The target was the S4 RNA-binding domain of RBE_0321, an uncharacterized RNA pseudouridine synthase from Rickettsia bellii.

Target sequence: QRLAKLISNAGICSRRDAEKLILDGQVKVNGIIVTSPATNVDTDNQVEVSGSLITSSQKSRLWIYYKP

Starting nanobody: QVQLVESGGGLVQVGGSLRLSCVVSGSDFDDSILGWYRQAPGKRREMVADIFTNGGTLYAGSVKGRFTISRDNAKKTSYLQMNNVKPEDTGVYYCRLLDYGTYWGQGTQVTVSS

Co-folded model of the target and the binder:
Amino acid sequence: QRLAKLISNAGICSRRDAEKLILDGQVKVNGIIVTSPATNVDTDNQVEVSGSLITSSQKSRLWIYYKP
Amino acid sequence: QVQLVESGGGLVQVGGSLRLSCVVSGSDFDDSILGWYRQAPGKRREMVADIFTNGGTLYAGSVKGRFTISRDNAKKTSYLQMNNVKPEDTGVYYCRLLDYGTYWGQGTQVTVSS
């Protein structure tokens, strides 16, 4: 699925805000900064927003906080 | 032209509280992400908190539970409530507005003394 949709489904922000964060370089996938809003991810990827690990699953109600 | 003006910085004792404000003009505030960042001497500017257009928030692990970001869209103002401050919170705090560009304030100094 699209990275921005995964972030918005995690419940922290809208899809439009997620796209802004991606373009700004605030999003990492498996430790690597991604800046393309067209990026696709699956449930096994680790997604980090602004230094906070949000979730690697599609269940948007499960949050994992990681120290930056 | 977008302008961000921070206020509320100053000297605060360890364990104390301080509230920072950031008034924004010249932008579509309601459709923008607001954030607070900080920079200690000799260190890189780091994220402290973000607040999104839907009211969702993210915090750096080092401040979670102690700091609260909020926004008042009617006043075009972002707030950072700093509670239980520690010496490592000392630094210059910058307000940030993110739409498809990035805008920064001039910064406000926060100094935590023992």

The site combined a charged target helix, R16 to D24, with nearby I12, C13, Q26 and V49. The nanobody's CDR1 and CDR3 lay along the helix, while CDR2 reached from it toward I12. Numbering is sequential along each chain. Every structure, gain and loss described here was computed rather than measured.

## Trial 1: G56F

Relative to the starting design, which was the first template, G56F seemed to disfavor complex formation in the model. Phenylalanine rested on target I12, which glycine had only grazed, but binder F52, N54 and L58 lost packing against target D17, C13 and I12, respectively. The ring may have displaced its CDR2 neighbors.

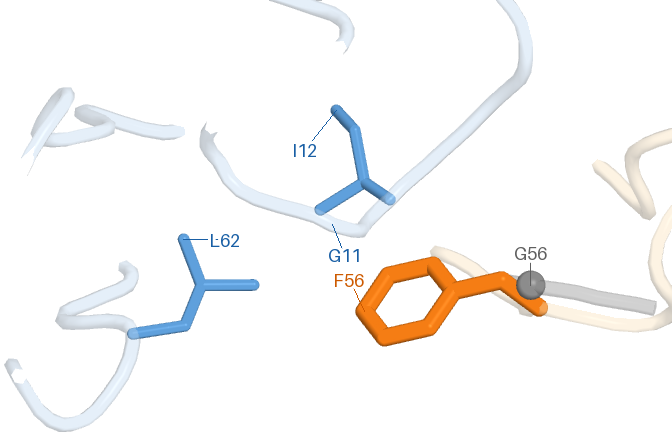
G56F, with the old residue in gray, the new in orange, and target G11, I12 and L62 in blue. Each close-up shows one of several predicted models, with close polar atoms joined by dashes; some don't hold up in repeat predictions, and the text doesn't count them.

## Trial 2: F52Y+G56A+L98A

Carrying F52Y+G56A+L98A, the nanobody was predicted to bind far more weakly than the template. Binder F52 had nestled among target I12, C13, D17 and L21, and binder L98 against target K20 and D24. The variant could not be placed reliably. Burying a hydroxyl or shortening the leucine could each have been costly, but neither was tested alone.

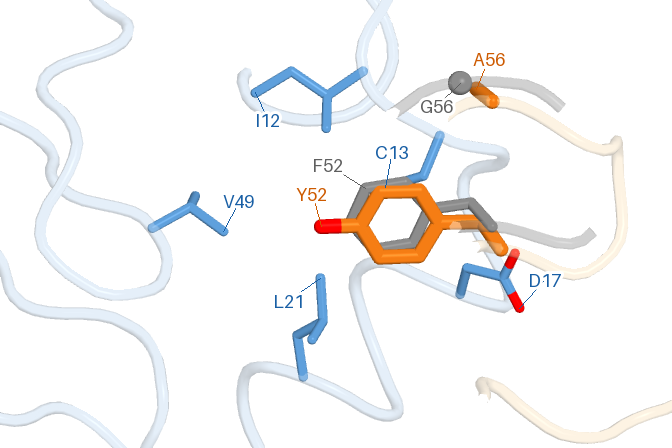
F52Y+G56A beside target I12, C13, D17 and L21.

## Trial 3: D50E+G56F+R96K

The D50E+G56F+R96K variant was predicted to bind better and became the template. In CDR2, the longer E50 hydrogen-bonded to target Q26 and S50, where aspartate had scarcely reached S50. In CDR3, K96 kept arginine's salt bridge to target D24 and added a hydrogen bond to Q26, which lost its bond to binder Y37.

Binder F56 again covered target I12, and binder N54 traded packing on C13 for a bond to the I12 backbone. Since G56F alone had hurt, the gain probably depended on one or both of the other changes.

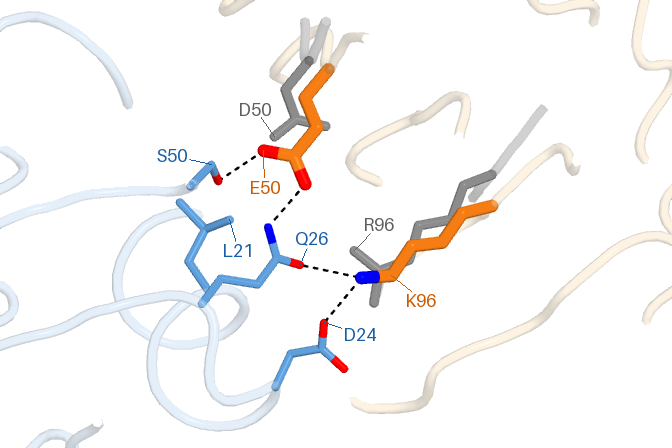
D50E+R96K beside target L21, D24, Q26 and S50.

## Trial 4: L58R

Under L58R, predicted affinity fell. This CDR2 leucine had leaned on target V49, whereas arginine hydrogen-bonded to target Q26 and S50. Binder E50 lost its bond to S50, and binder N54 and F56 lost their contacts with target I12, suggesting that the new bonds came at the expense of existing ones.

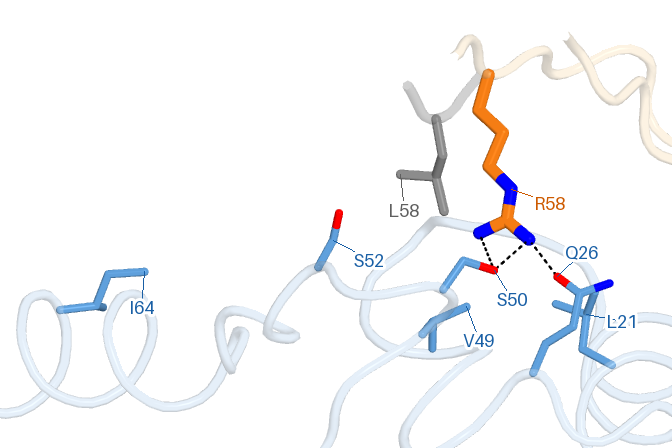
L58R beside target Q26, V49 and S50.

## Trial 5: L98N

According to the model, L98N likely diminished binding. In CDR3, leucine had lain across target K20, L21 and D24. Asparagine kept only D24, adding a hydrogen bond to it. That bond apparently could not replace nonpolar contact, which even a charged helix offers through its side-chain carbons.

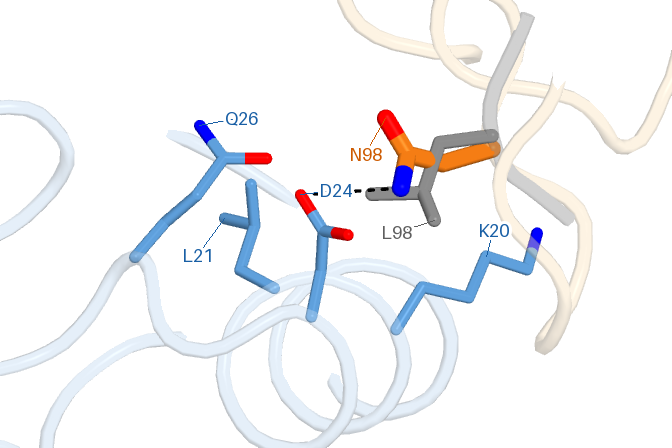
L98N beside target K20, L21 and D24.

## Trial 6: D99Y

Under D99Y, computed binding was worse. Tyrosine in CDR3 settled against target K20, which aspartate had only brushed, while binder Y100 lost contact with target L23. These shifts did not clearly explain the decline.

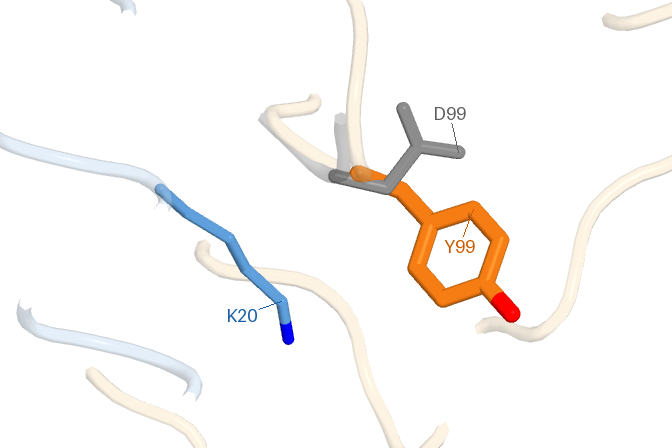
D99Y beside target K20.

## Trial 7: D99G

In the model, D99G seemed to leave complex formation about the same, and the template was retained. Glycine, like aspartate, hardly met target K20. Binder Y100 lost its packing on target K20 and L23 at no evident cost, so losing L23 alone was an unlikely explanation for the previous result.

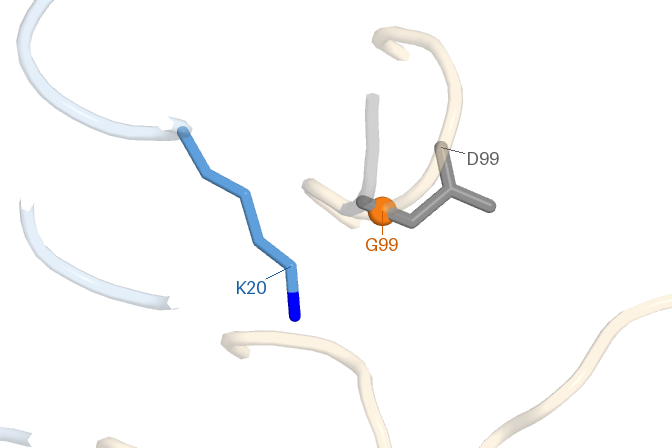
D99G beside target K20.

## Trial 8: L58G

Carrying L58G, the nanobody was predicted to bind about as well as the template, which kept its leucine. Glycine gave up the packing on target V49 and only skimmed target W63, suggesting that the V49 contact was dispensable.

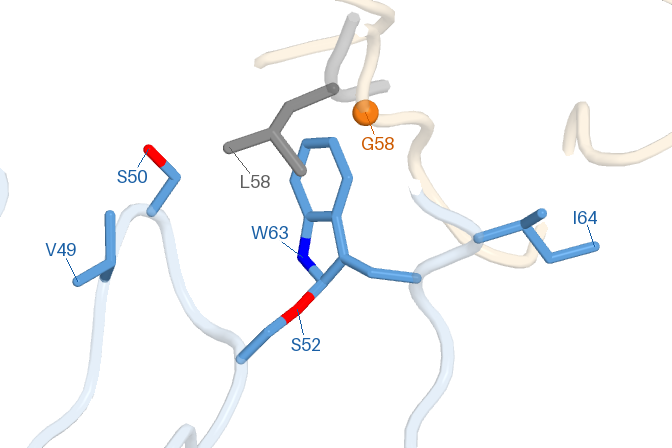
L58G beside target V49, S50 and W63.

## Trial 9: L98T+D99T+Y100L

The L98T+D99T+Y100L variant was dropped, with far worse predicted binding. Binder T98 retained target K20 and D24 but lost L21, T99 stayed peripheral, and L100 had no lasting contact where tyrosine had met target K20 and L23. Gains elsewhere, including a restored bond from binder Y37 to target Q26, did not compensate. Thinner CDR3 coverage of the helix was a plausible cause, though no single change could be blamed.

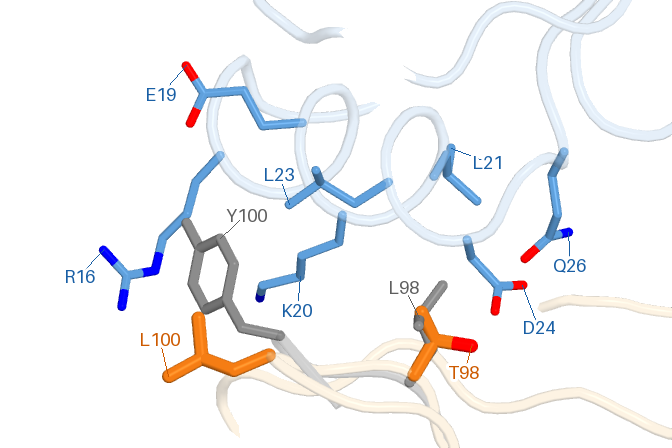
L98T+Y100L beside target K20, L21, L23 and D24.

## Trial 10: N54I+L98Y+T102Y

Under N54I+L98Y+T102Y, predicted affinity fell sharply. No dependable binding arrangement emerged, leaving the cause uncertain. The changes replaced binder N54 and T102, which had hydrogen-bonded to the target's I12 backbone and D24, respectively, and put a bulky ring where leucine had fitted the helix.

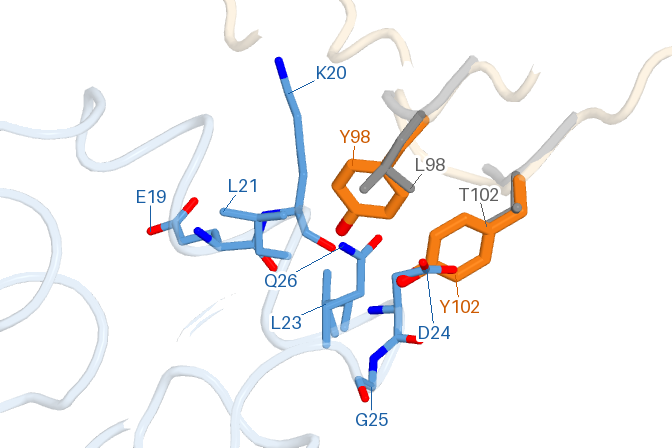
L98Y+T102Y overlaid on the template's pose, beside target K20, L21 and D24.

## Trial 11: L58S

The model indicated that L58S likely weakened binding. Serine lost leucine's contact with target V49 and found no stable partner, and binder N54 lost its bond to the target I12 backbone. Because glycine had been tolerated here, a disturbance of CDR2 was a likelier reason than the missing V49 contact.

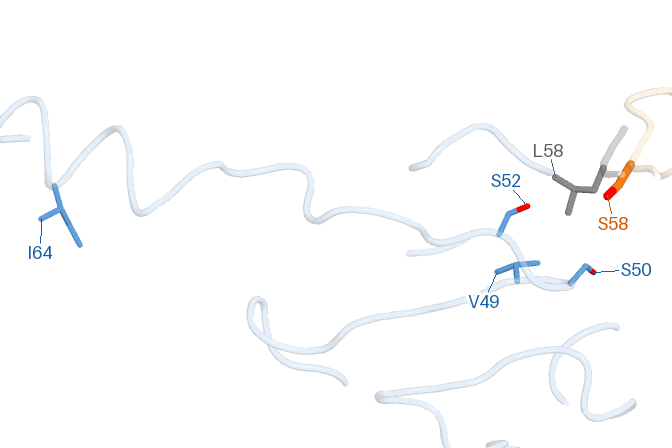
L58S beside target V49, S50 and S52.

## Trial 12: L98Q

Under L98Q, computed binding was far worse. Leucine had covered target K20, L21 and D24, and with glutamine the nanobody could not be positioned with any certainty. Together with L98N, this single change suggested that a polar amide was a poor substitute for leucine here.

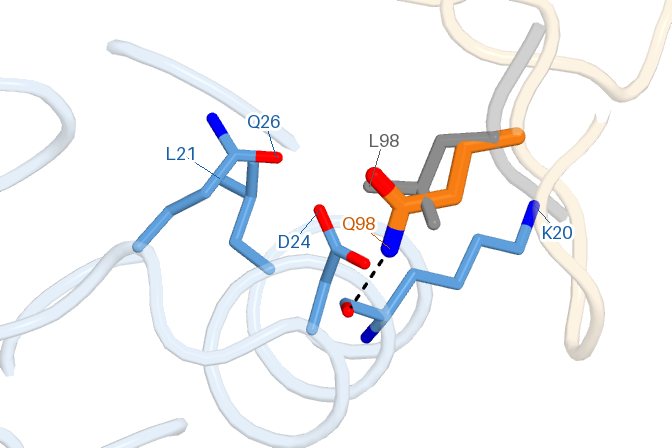
L98Q beside target K20, L21 and D24.

## Trial 13: L58Y

Relative to the template, L58Y was predicted to disfavor complex formation. Tyrosine exchanged leucine's contact with target V49 for packing against target I12, S50 and S52. Nothing was lost elsewhere, so the contacts left the decline unexplained.

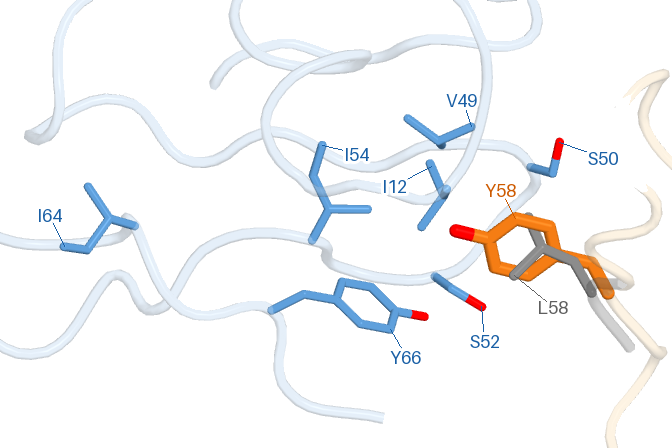
L58Y beside target I12, V49, S50 and S52.

## Trial 14: F56N

Carrying F56N, the nanobody was predicted to bind more strongly and became the template. Where phenylalanine had rested on target I12, asparagine hydrogen-bonded to the backbone of target G11 and I12. Binder N54 gave up its own bond to that backbone, and binder I33 regained packing on target K20. A short amide appeared to suit this loop's exposed backbone better than a ring did.

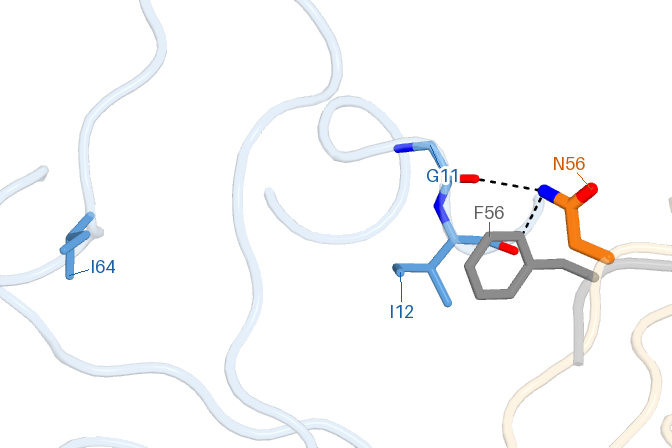
F56N beside target G11, I12 and I64.

## Trial 15: I33P

The I33P variant was predicted to bind worse and was set aside. In CDR1, isoleucine had spanned target D17, K20 and L21, while proline reached only D17. Its compact ring probably covered too little of the helix.

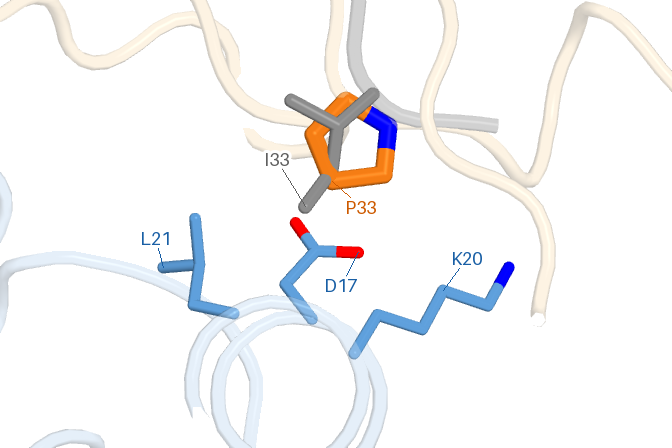
I33P beside target D17, K20 and L21.

## Trial 16: F52R+L98M+T102Q

Under F52R+L98M+T102Q, predicted affinity dropped steeply, and the modelled complex was too uncertain to interpret. Arginine put a charge where binder F52 had met target I12, C13, D17 and L21, a largely nonpolar patch. That was a plausible penalty, but both accompanying changes altered partners of target D24 and could also have contributed.

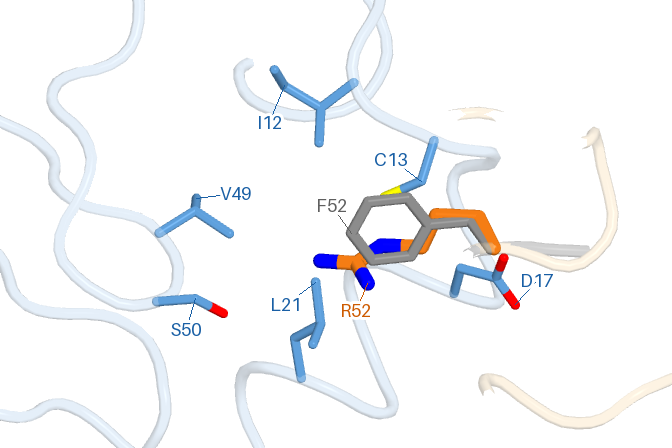
F52R overlaid on the template's pose, beside target I12, C13, D17 and L21.

## The resulting design

The best design carried D50E+G56N+R96K relative to the start and was predicted to bind better than it, with moderate confidence in the modelled interface.

Final sequence: QVQLVESGGGLVQVGGSLRLSCVVSGSDFDDSILGWYRQAPGKRREMVAEIFTNGNTLYAGSVKGRFTISRDNAKKTSYLQMNNVKPEDTGVYYCKLLDYGTYWGQGTQVTVSS

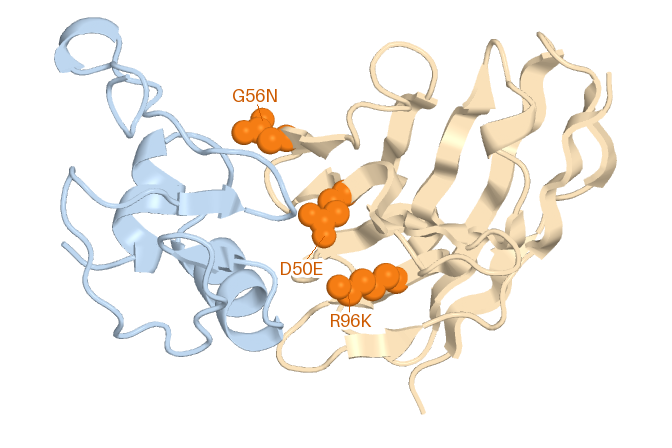
The final complex, with the target in pale blue, the binder in pale orange and the changed side chains as orange spheres.

## What the target wanted

Along the target helix, the predictions favored nonpolar coverage of K20 and L21 by binder I33 and L98. Binder F52 bridged the helix and the I12 loop, while binder T53 and T102 hydrogen-bonded to target D17 and D24, respectively, though none of these was changed alone.

Around that core, the predictions favored polar side chains of suitable reach: binder N56 for the target's G11 and I12 backbone, and binder E50 and K96, introduced together, for target Q26, S50 and D24.

The changes to avoid, by these predictions, were amides at binder position 98, proline at 33, tyrosine at 99, and arginine, serine or tyrosine at 58. Positions 58 and 99 each tolerated glycine, and extra contacts from larger side chains there brought no predicted benefit.